# Designing a minibinder for a bacterial MaoC family dehydratase

This site on a bacterial MaoC family dehydratase posed a problem of mixed chemistry. Its strands displayed nonpolar side chains among charged ones, and its loops set phenylalanine and proline rings beside arginines and lysines. A binder had to cover oily surface while leaving the neighbouring charges either water or a polar partner.

Target sequence: MTIREHAVKKAFLEDLAPGQVFTSDARAVLDAGAIKRFAGEFDPQPFHLDEASARPTFFKKLVASGWHTTAVTMQLVVKTLPLSHGVIGSGVDELRWPRPVKPGDTLRLHCEVIEVTPSKLDPSRGTVRVRMMTLNQHDQPVQTMVANLIAFRRPKEAT

Starting minibinder, 82 residues: GKWKLDLENLSDEQILIVLNGQLRRAKALKAKGKFVKAAEKLIKASKKMIKAVKNGEDPAKYQEEFDETTNELDELDDEAEQ

Backbone model:
Amino acid sequence: MTIREHAVKKAFLEDLAPGQVFTSDARAVLDAGAIKRFAGEFDPQPFHLDEASARPTFFKKLVASGWHTTAVTMQLVVKTLPLSHGVIGSGVDELRWPRPVKPGDTLRLHCEVIEVTPSKLDPSRGTVRVRMMTLNQHDQPVQTMVANLIAFRRPKEAT
Amino acid sequence: GKWKLDLENLSDEQILIVLNGQLRRAKALKAKGKFVKAAEKLIKASKKMIKAVKNGEDPAKYQEEFDETTNELDELDDEAEQ
């Protein structure tokens, strides 16, 4: 039996259209240790550092930093979007954290292309706007945003 | 809690994913006999919103009921984890 590689076909600007959907096969799980390590370095608030310190806070329990959720989301984006030149972002709009991520939550990504705009200044590329929804194991959104990504046209044959 | 579904930042397809997710979750809990009354409320609320979206009606009409029943179920889950 030949081992069949599941190569993801790379997408160029010409391959992208509004309404197109990409969903993650991979899942990401944030455990309490990872949550505390990230917070210790990047977001050292009581509700991200320690279960006991979190108890009297608004969240009442240990939850991940929203920025940690965003970093994990980027990991899922890289594994999900098959862009030919990697995932190159020019910015994000409307970043929201509608629900916290708890220890043990399992995250997945849903992406929908909402707009594709060729560059007026550089015909080799364009902007792709992608509405991204990061979901927990109950399909509740833990992060939403619109990413503004750069996509490239297929190279012309060199002469 | 007090979290709510943000209808303005999701497409119709994404809204349906979330609603069907809650419907599936609530049905599974009811089938196991866990939180049955809260699960039944969420089933009803989810079906109303799903129908509204599929019929081209404004789902915001039913959002308060959906958010309240989702938060009730979330609170019950959180208490059971302690």
């Amino acid at each position: 039996m030949t081992i069949r590689e599941h190569a993801v076909k790379k997408a160029f600007l010409e391959d992208l259209a509004p309404g197109q959907v990409f969903t993650s096969d991979a899942r990401a799980v944030l455990d309490a240790g990872a949550i505390k390590r990230f917070a210790g370095e990047f977001d050292p608030q009581p509700f991200h550092l320690d279960e006991a310190s979190a108890r009297p806070t608004f969240f009442k329990k240990l939850v991940a930093s929203g920025w940690h959720t965003t970093a994990v989301t980027m990991q899922l984006v890289v594994k999900t979007l098959p862009l030919s030149h990697g995932v190159i972002g020019s910015g994000v709009d409307e970043l929201r954290w509608p629900r916290p991520v708890k220890p043990g939550d399992t995250l997945r990504l849903h992406c929908e292309v909402i707009e594709v705009t060729p560059s007026k200044l550089d015909p080799s590329r364009g902007t792709v706007r992608v509405r991204m929804m990061t979901l927990n194991q109950h399909d509740q959104p833990v992060q939403t945003m619109v990413a503004n990504l750069i996509a490239f046209r297929r190279p012309k044959e060199a002469t | 809690g007090k979290w709510k579904l943000d209808l303005e930042n999701l497409s119709d397809e994404q809204i349906l994913i979330v609603l069907n997710g809650q419907l599936r979750r609530a049905k599974a809990l009811k089938a196991k006999g866990k939180f049955v009354k809260a699960a039944e409320k969420l089933i009803k609320a989810s079906k109303k919103m799903i129908k509204a979206v599929k019929n081209g009606e404004d789902p915001a009409k039913y959002q308060e009921e959906f958010d309240e029943t989702t938060n009730e179920l979330d609170e019950l889950d959180d208490e059971a984890e302690q």

All structures and binding effects described here were predicted by computation, and none was measured in an experiment. The binder met the target through its N-terminal loop, helix 1 and helix 3. Each design applied one or more replacements to the baseline, the best binder up to that point, and was compared with it.

## Helix 1 and the N-terminal loop

Changing binder glutamine 14 to methionine was predicted to strengthen binding. The glutamine had lain against the target's His110, Arg131 and Met133, with hydrogen bonds to His110 and the Arg131 backbone. Methionine gave up those bonds, kept the packing and also reached target Glu112. A flexible nonpolar chain probably suited this strand surface because it costs less to withdraw from water than an amide. This design became the baseline.

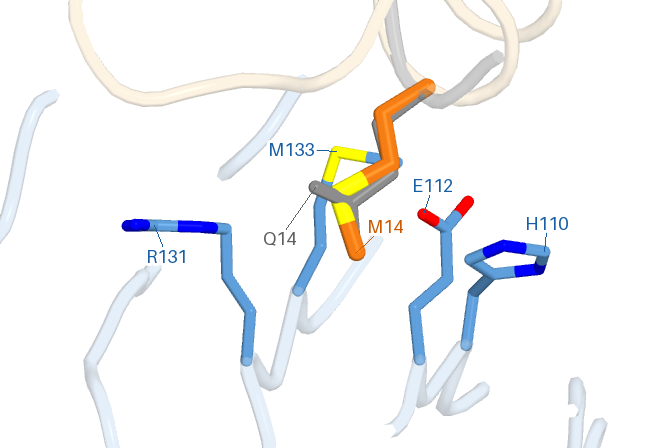
Binder glutamine 14 (gray) to methionine (orange), with target His110, Glu112, Arg131 and Met133 in blue. Throughout, dashed lines are the polar contacts of just the one model drawn; the text counts only contacts that most of the models share.

The design combining aspartate 6 to glutamate with alanine 26 to glycine came out ahead in the prediction. The longer acid kept the salt bridge to target Arg96 and also rested on Pro98, while binder Trp3 gained contact with target Phe58 and Phe59, and binder Leu5 with target Pro141. The contact of binder Ile17 with target Asp139 was lost, as was the bridge from binder Glu81 to target Lys102. Position 26 in helix 1 had no lasting contact, so a better-seated loop was a plausible explanation, though neither replacement was tested alone. Both were carried forward.

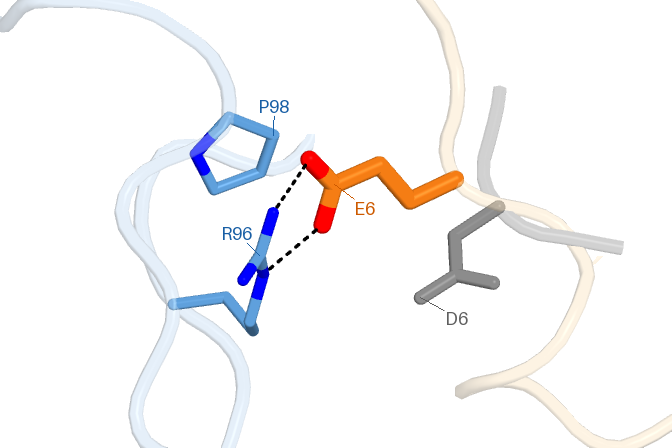
Binder aspartate 6 to glutamate, beside target Arg96 and Pro98.

With methionine 14 to tryptophan and arginine 25 to glutamine, predicted binding was far weaker. The methionine had fitted among target His110, Glu112, Arg131 and Met133, and the arginine had leaned on target His138. The new binder could not be placed reliably. The indole may have been too bulky, but its effect could not be separated from that of the other replacement.

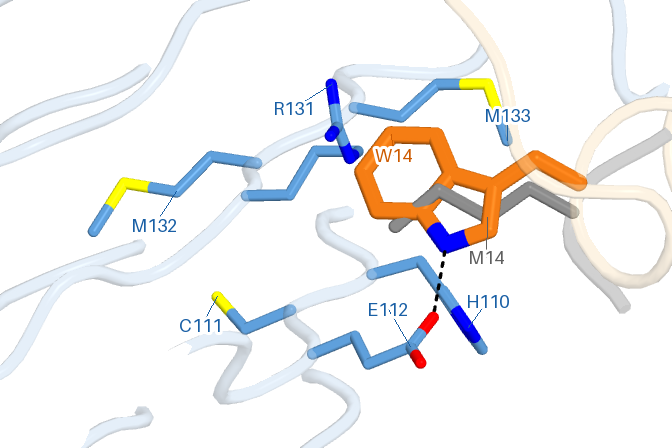
Binder methionine 14 to tryptophan, near target His110, Glu112, Arg131 and Met133.

The replacement of glutamate 6 to valine was predicted to weaken binding. Short and uncharged, valine lost the salt bridge to target Arg96 and only grazed Pro98, suggesting that this loop position benefited from charge and reach.

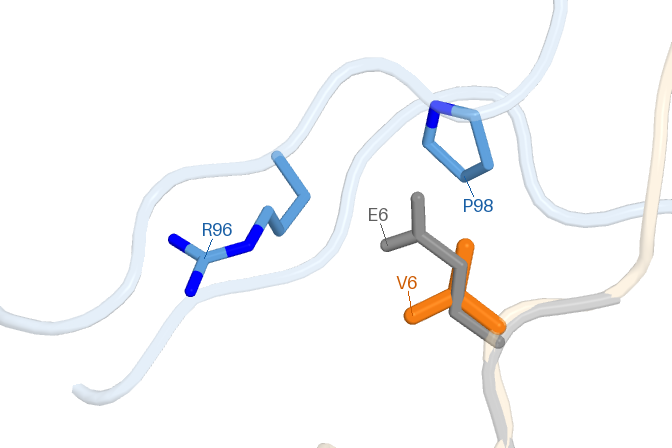
Binder glutamate 6 to valine, with target Arg96 and Pro98.

Changing leucine 5 to glutamine put the design behind in the prediction. Leucine had rested on target Pro141, whereas glutamine found no stable partner, and binder Trp3 lost target Phe58 and Phe59. The nonpolar contact may therefore have helped position the surrounding loop.

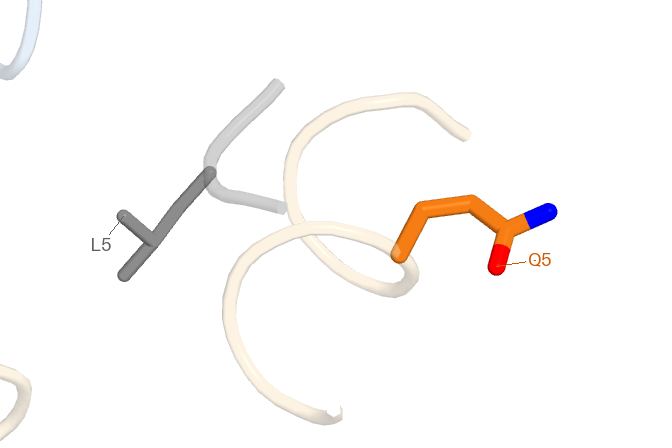
Binder leucine 5 to glutamine, with the old binder overlaid on the new pose and no target residue near enough to draw.

Methionine 14 to tyrosine, made alone, left predicted binding much weaker. No trustworthy arrangement of the complex emerged to compare with methionine's fit on the strands. Since both glutamine and methionine had been accommodated, the rigid ring was a likelier obstacle than polarity.

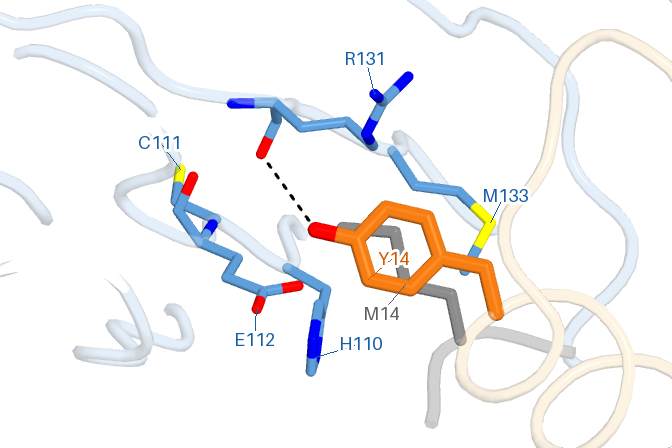
Binder methionine 14 to tyrosine, among target His110, Glu112, Arg131 and Met133.

A design with asparagine 9 to tyrosine, glutamate 13 to arginine and glutamine 22 to alanine came out far behind in the prediction. In the baseline, the backbone of Asn9 had hydrogen-bonded to target Arg131, Glu13 had sat near the like charge of target Glu112, and Gln22 had bonded to the target's His138 backbone while touching Gln140. Alanine could not make that side-chain bond, but the new complex was too uncertain to assign a cause.

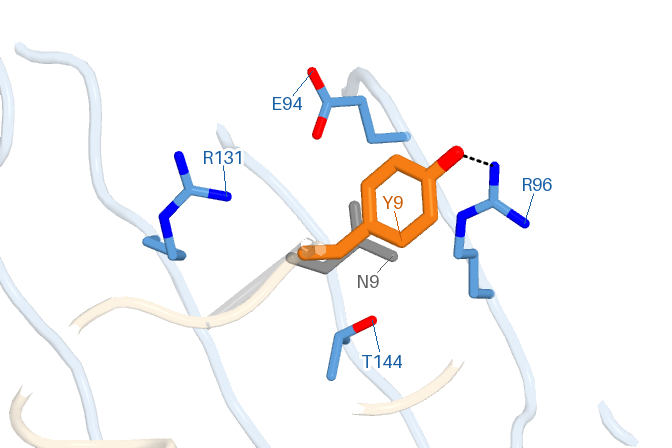
Binder asparagine 9 to tyrosine, with target Glu94, Arg96, Arg131 and Thr144.

Predicted binding was essentially unchanged by lysine 2 to arginine. Lysine had lain against target Phe58 and hydrogen-bonded to its backbone, while arginine held no lasting contact. Those interactions apparently contributed little, and the baseline kept its lysine.

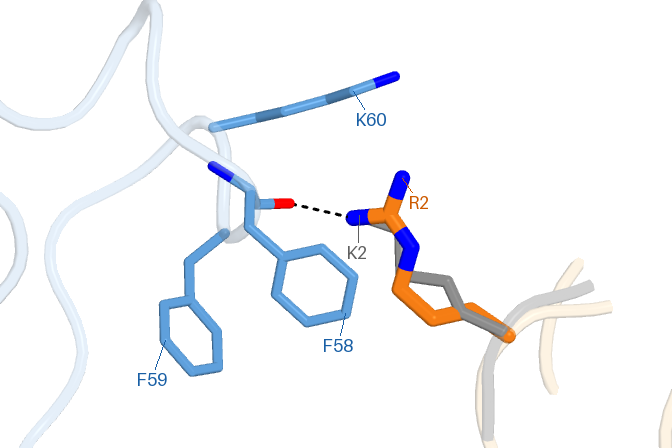
Binder lysine 2 to arginine, near target Phe58, Phe59 and Lys60.

## Helix 3 and the N-terminal loop

Together, glycine 1 to serine, asparagine 9 to tyrosine and leucine 73 to valine were predicted to strengthen binding. Tyr9 retained the backbone hydrogen bond to target Arg131 and added packing against target Glu94 and Arg96, whose carbon stems can support an aromatic ring. Binder positions 1 and 73 had no persistent target contact before or after, although indirect effects remained possible. All three replacements entered the baseline. Tyrosine 9 thus seemed unlikely to have been the sole problem in the earlier design that contained it.

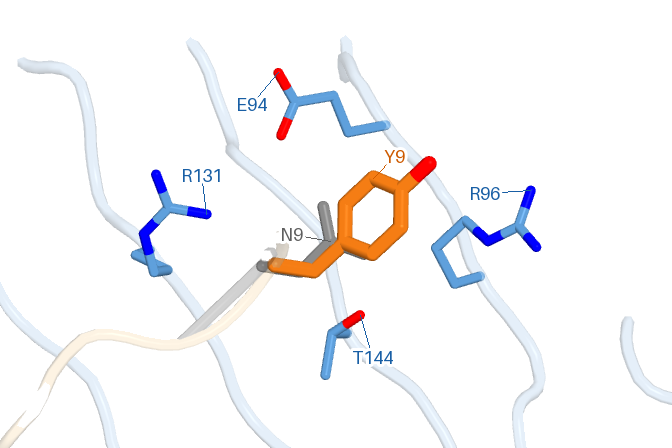
Binder asparagine 9 to tyrosine, shown with target Glu94, Arg96, Arg131 and Thr144.

Predicted binding became far weaker with glutamate 6 to methionine, glutamate 13 to glutamine and aspartate 78 to glutamine. Met6 lost the bridge to target Arg96 and merely brushed Pro141. On helix 3, Gln78 touched target Lys61 but lacked the aspartate's bridges to Lys61 and Lys102, and the binder's loop also let go of target Phe58. Gln13 stayed against target Glu112 without the like charge, but any relief seemed outweighed by the lost ion pairs.

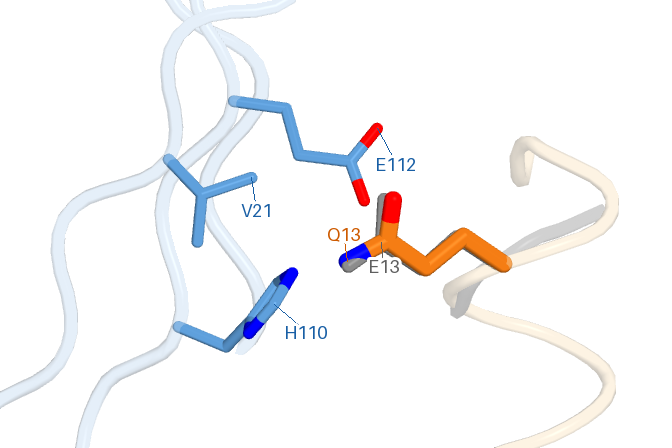
Binder glutamate 13 to glutamine, beside target Val21, His110 and Glu112.

The pair glutamine 63 to serine and threonine 70 to asparagine, both in helix 3, fell far behind in the prediction. Position 63 had no regular target partner in either form. Thr70 had only skimmed target Arg99 and Gln140, and Asn70 skimmed Gln140 alone. Elsewhere, binder Lys2 and Trp3 left target Phe58, with Lys2 approaching the like charge of target Arg99 and Trp3 meeting target Pro141. The contacts at the replaced positions did not explain so large a loss.

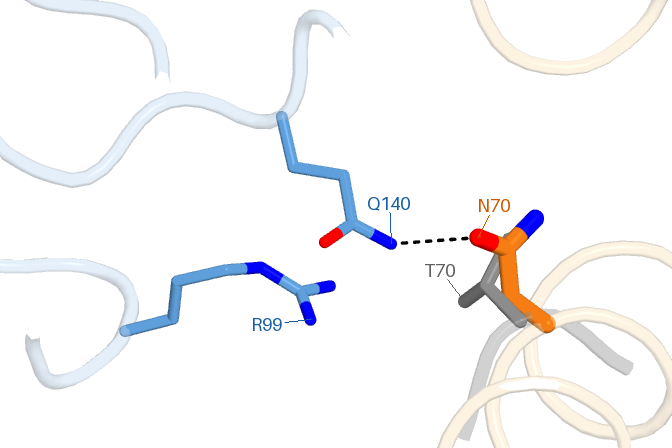
Binder threonine 70 to asparagine, with target Arg99 and Gln140.

Combining lysine 2 to glutamate, glutamate 6 to asparagine and aspartate 74 to asparagine was predicted to weaken binding greatly. Glu2 lost target Phe58, Asn6 scarcely reached target Arg96, and Asn74 kept a hydrogen bond to target Gln140 but lost the salt bridge to Arg99. Binder Asn71 also lost its hydrogen bond to that arginine. New contacts, including a bond from binder Tyr9 to target Arg96, apparently could not make up for neutralizing the acids.

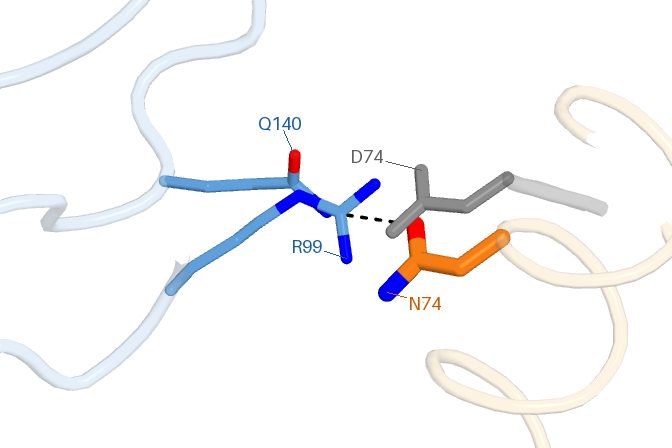
Binder aspartate 74 to asparagine, beside target Arg99 and Gln140.

Lysine 2 to glutamate with leucine 10 to tyrosine gave weaker predicted binding. Tyr10 kept leucine's contact with target Met133 and added Pro141 and Thr144. However, binder Leu5 lost that same proline, Glu2 had no stable partner, and Trp3 left target Phe58 and Phe59. The ring may have displaced the loop, or the reversed charge may have unsettled it.

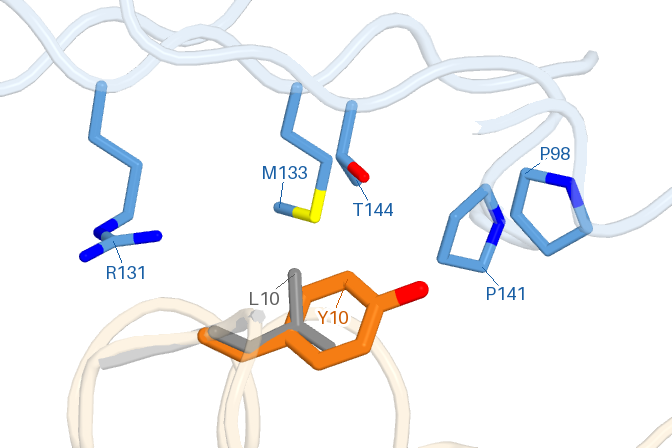
Binder leucine 10 to tyrosine, near target Met133, Pro141 and Thr144.

The design carrying lysine 2 to phenylalanine, tryptophan 3 to methionine and aspartate 74 to proline came out far behind in the prediction. Tryptophan had spanned target Phe58, Phe59, Arg99 and Pro100, of which methionine kept only Arg99. Phe2 and Pro74 made no lasting contacts, and binder Asp77 took over the bridge to target Arg99. Lost aromatic surface and proline's tendency to disrupt helices could both have contributed.

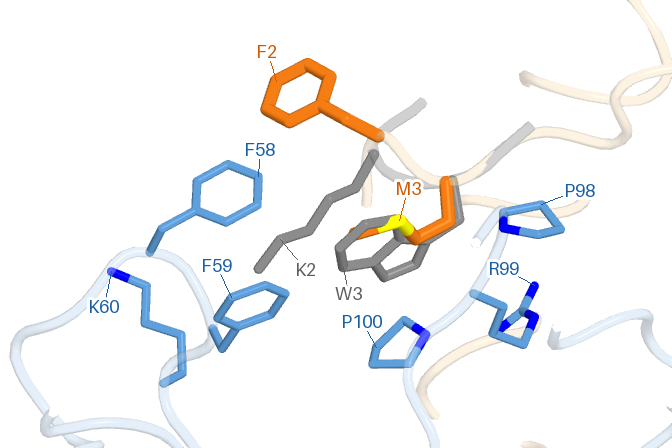
Binder tryptophan 3 to methionine and lysine 2 to phenylalanine, near target Phe58, Phe59, Arg99 and Pro100.

## The start of helix 1 and target Glu112

Glutamate 6 to arginine plus glutamate 13 to lysine was predicted to weaken binding sharply. Arg6 lost the contacts with target Arg96 and Pro98, plausibly through repulsion between the arginines. Lys13 hydrogen-bonded to the backbone of target Gly19 instead of pairing with Glu112. Binder Glu81 regained its bridge to target Lys102, but binder Lys2 and Asn71 lost their hydrogen bonds to the target.

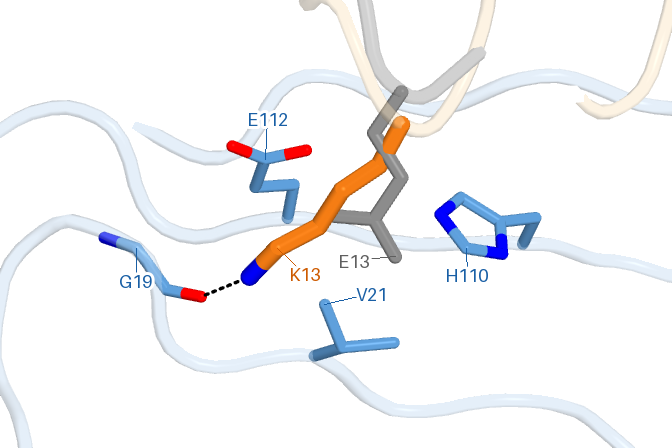
Binder glutamate 13 to lysine, with target Gly19, Val21, His110 and Glu112.

With glutamate 13 to arginine and glutamate 64 to aspartate, the design came out about level in the prediction. Arg13 turned the like-charge contact with target Glu112 into a salt bridge and touched Val21, while binder position 64 remained without a regular partner. Binder Lys2 lost target Phe58 and Trp3 lost target Phe59. These changes may have cancelled, or the new bridge may have been worth little. The baseline was retained.

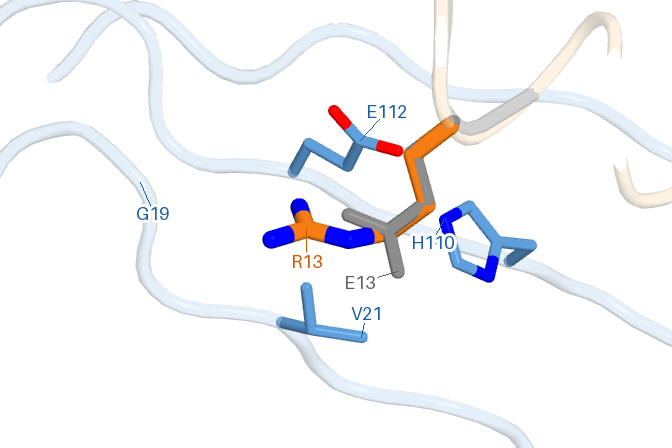
Binder glutamate 13 to arginine, with target Gly19, Val21, His110 and Glu112.

## The whole interface

The best design carried glycine 1 to serine, aspartate 6 to glutamate, asparagine 9 to tyrosine, glutamine 14 to methionine, alanine 26 to glycine and leucine 73 to valine. Its predicted binding was far stronger than that of the starting binder, and its interface was modelled with confidence.

Final sequence: SKWKLELEYLSDEMILIVLNGQLRRGKALKAKGKFVKAAEKLIKASKKMIKAVKNGEDPAKYQEEFDETTNEVDELDDEAEQ

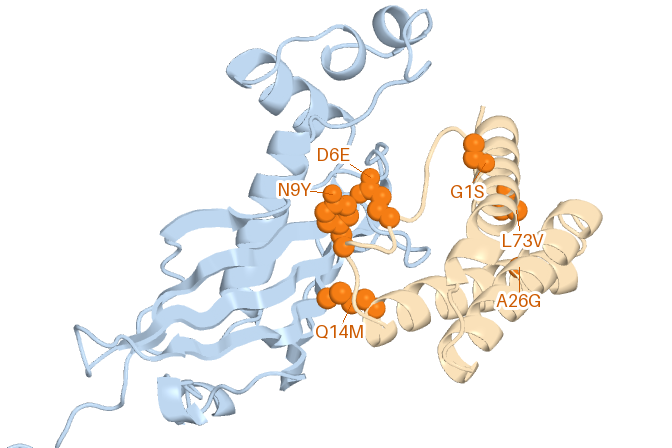
The final complex, with the target pale blue, the binder pale orange and side chains that differ from the start as orange spheres.

Against the target's strands, the predictions favored a flexible nonpolar side chain at binder position 14, where methionine gave the only gain traced to a single replacement. Binder Leu10, Ile17 and Val18 joined it around target Met133. In the binder's loop, they favored a broad aromatic at 3, leucine at 5 and an acid at 6 within reach of target Arg96, probably helped by tyrosine at 9. They also favored keeping the binder's hydrogen-bonding Gln22 and its acids at 74 and 78, which faced target Arg99, Lys61 and Lys102. The evidence for positions 3, 9, 22, 74 and 78 came only from combined replacements.

The predictions disfavored bulky rings at binder position 14, removal of the paired acids and, less certainly, tyrosine at 10 or proline within helix 3. They gave no clear reward for relieving the like charge at binder position 13.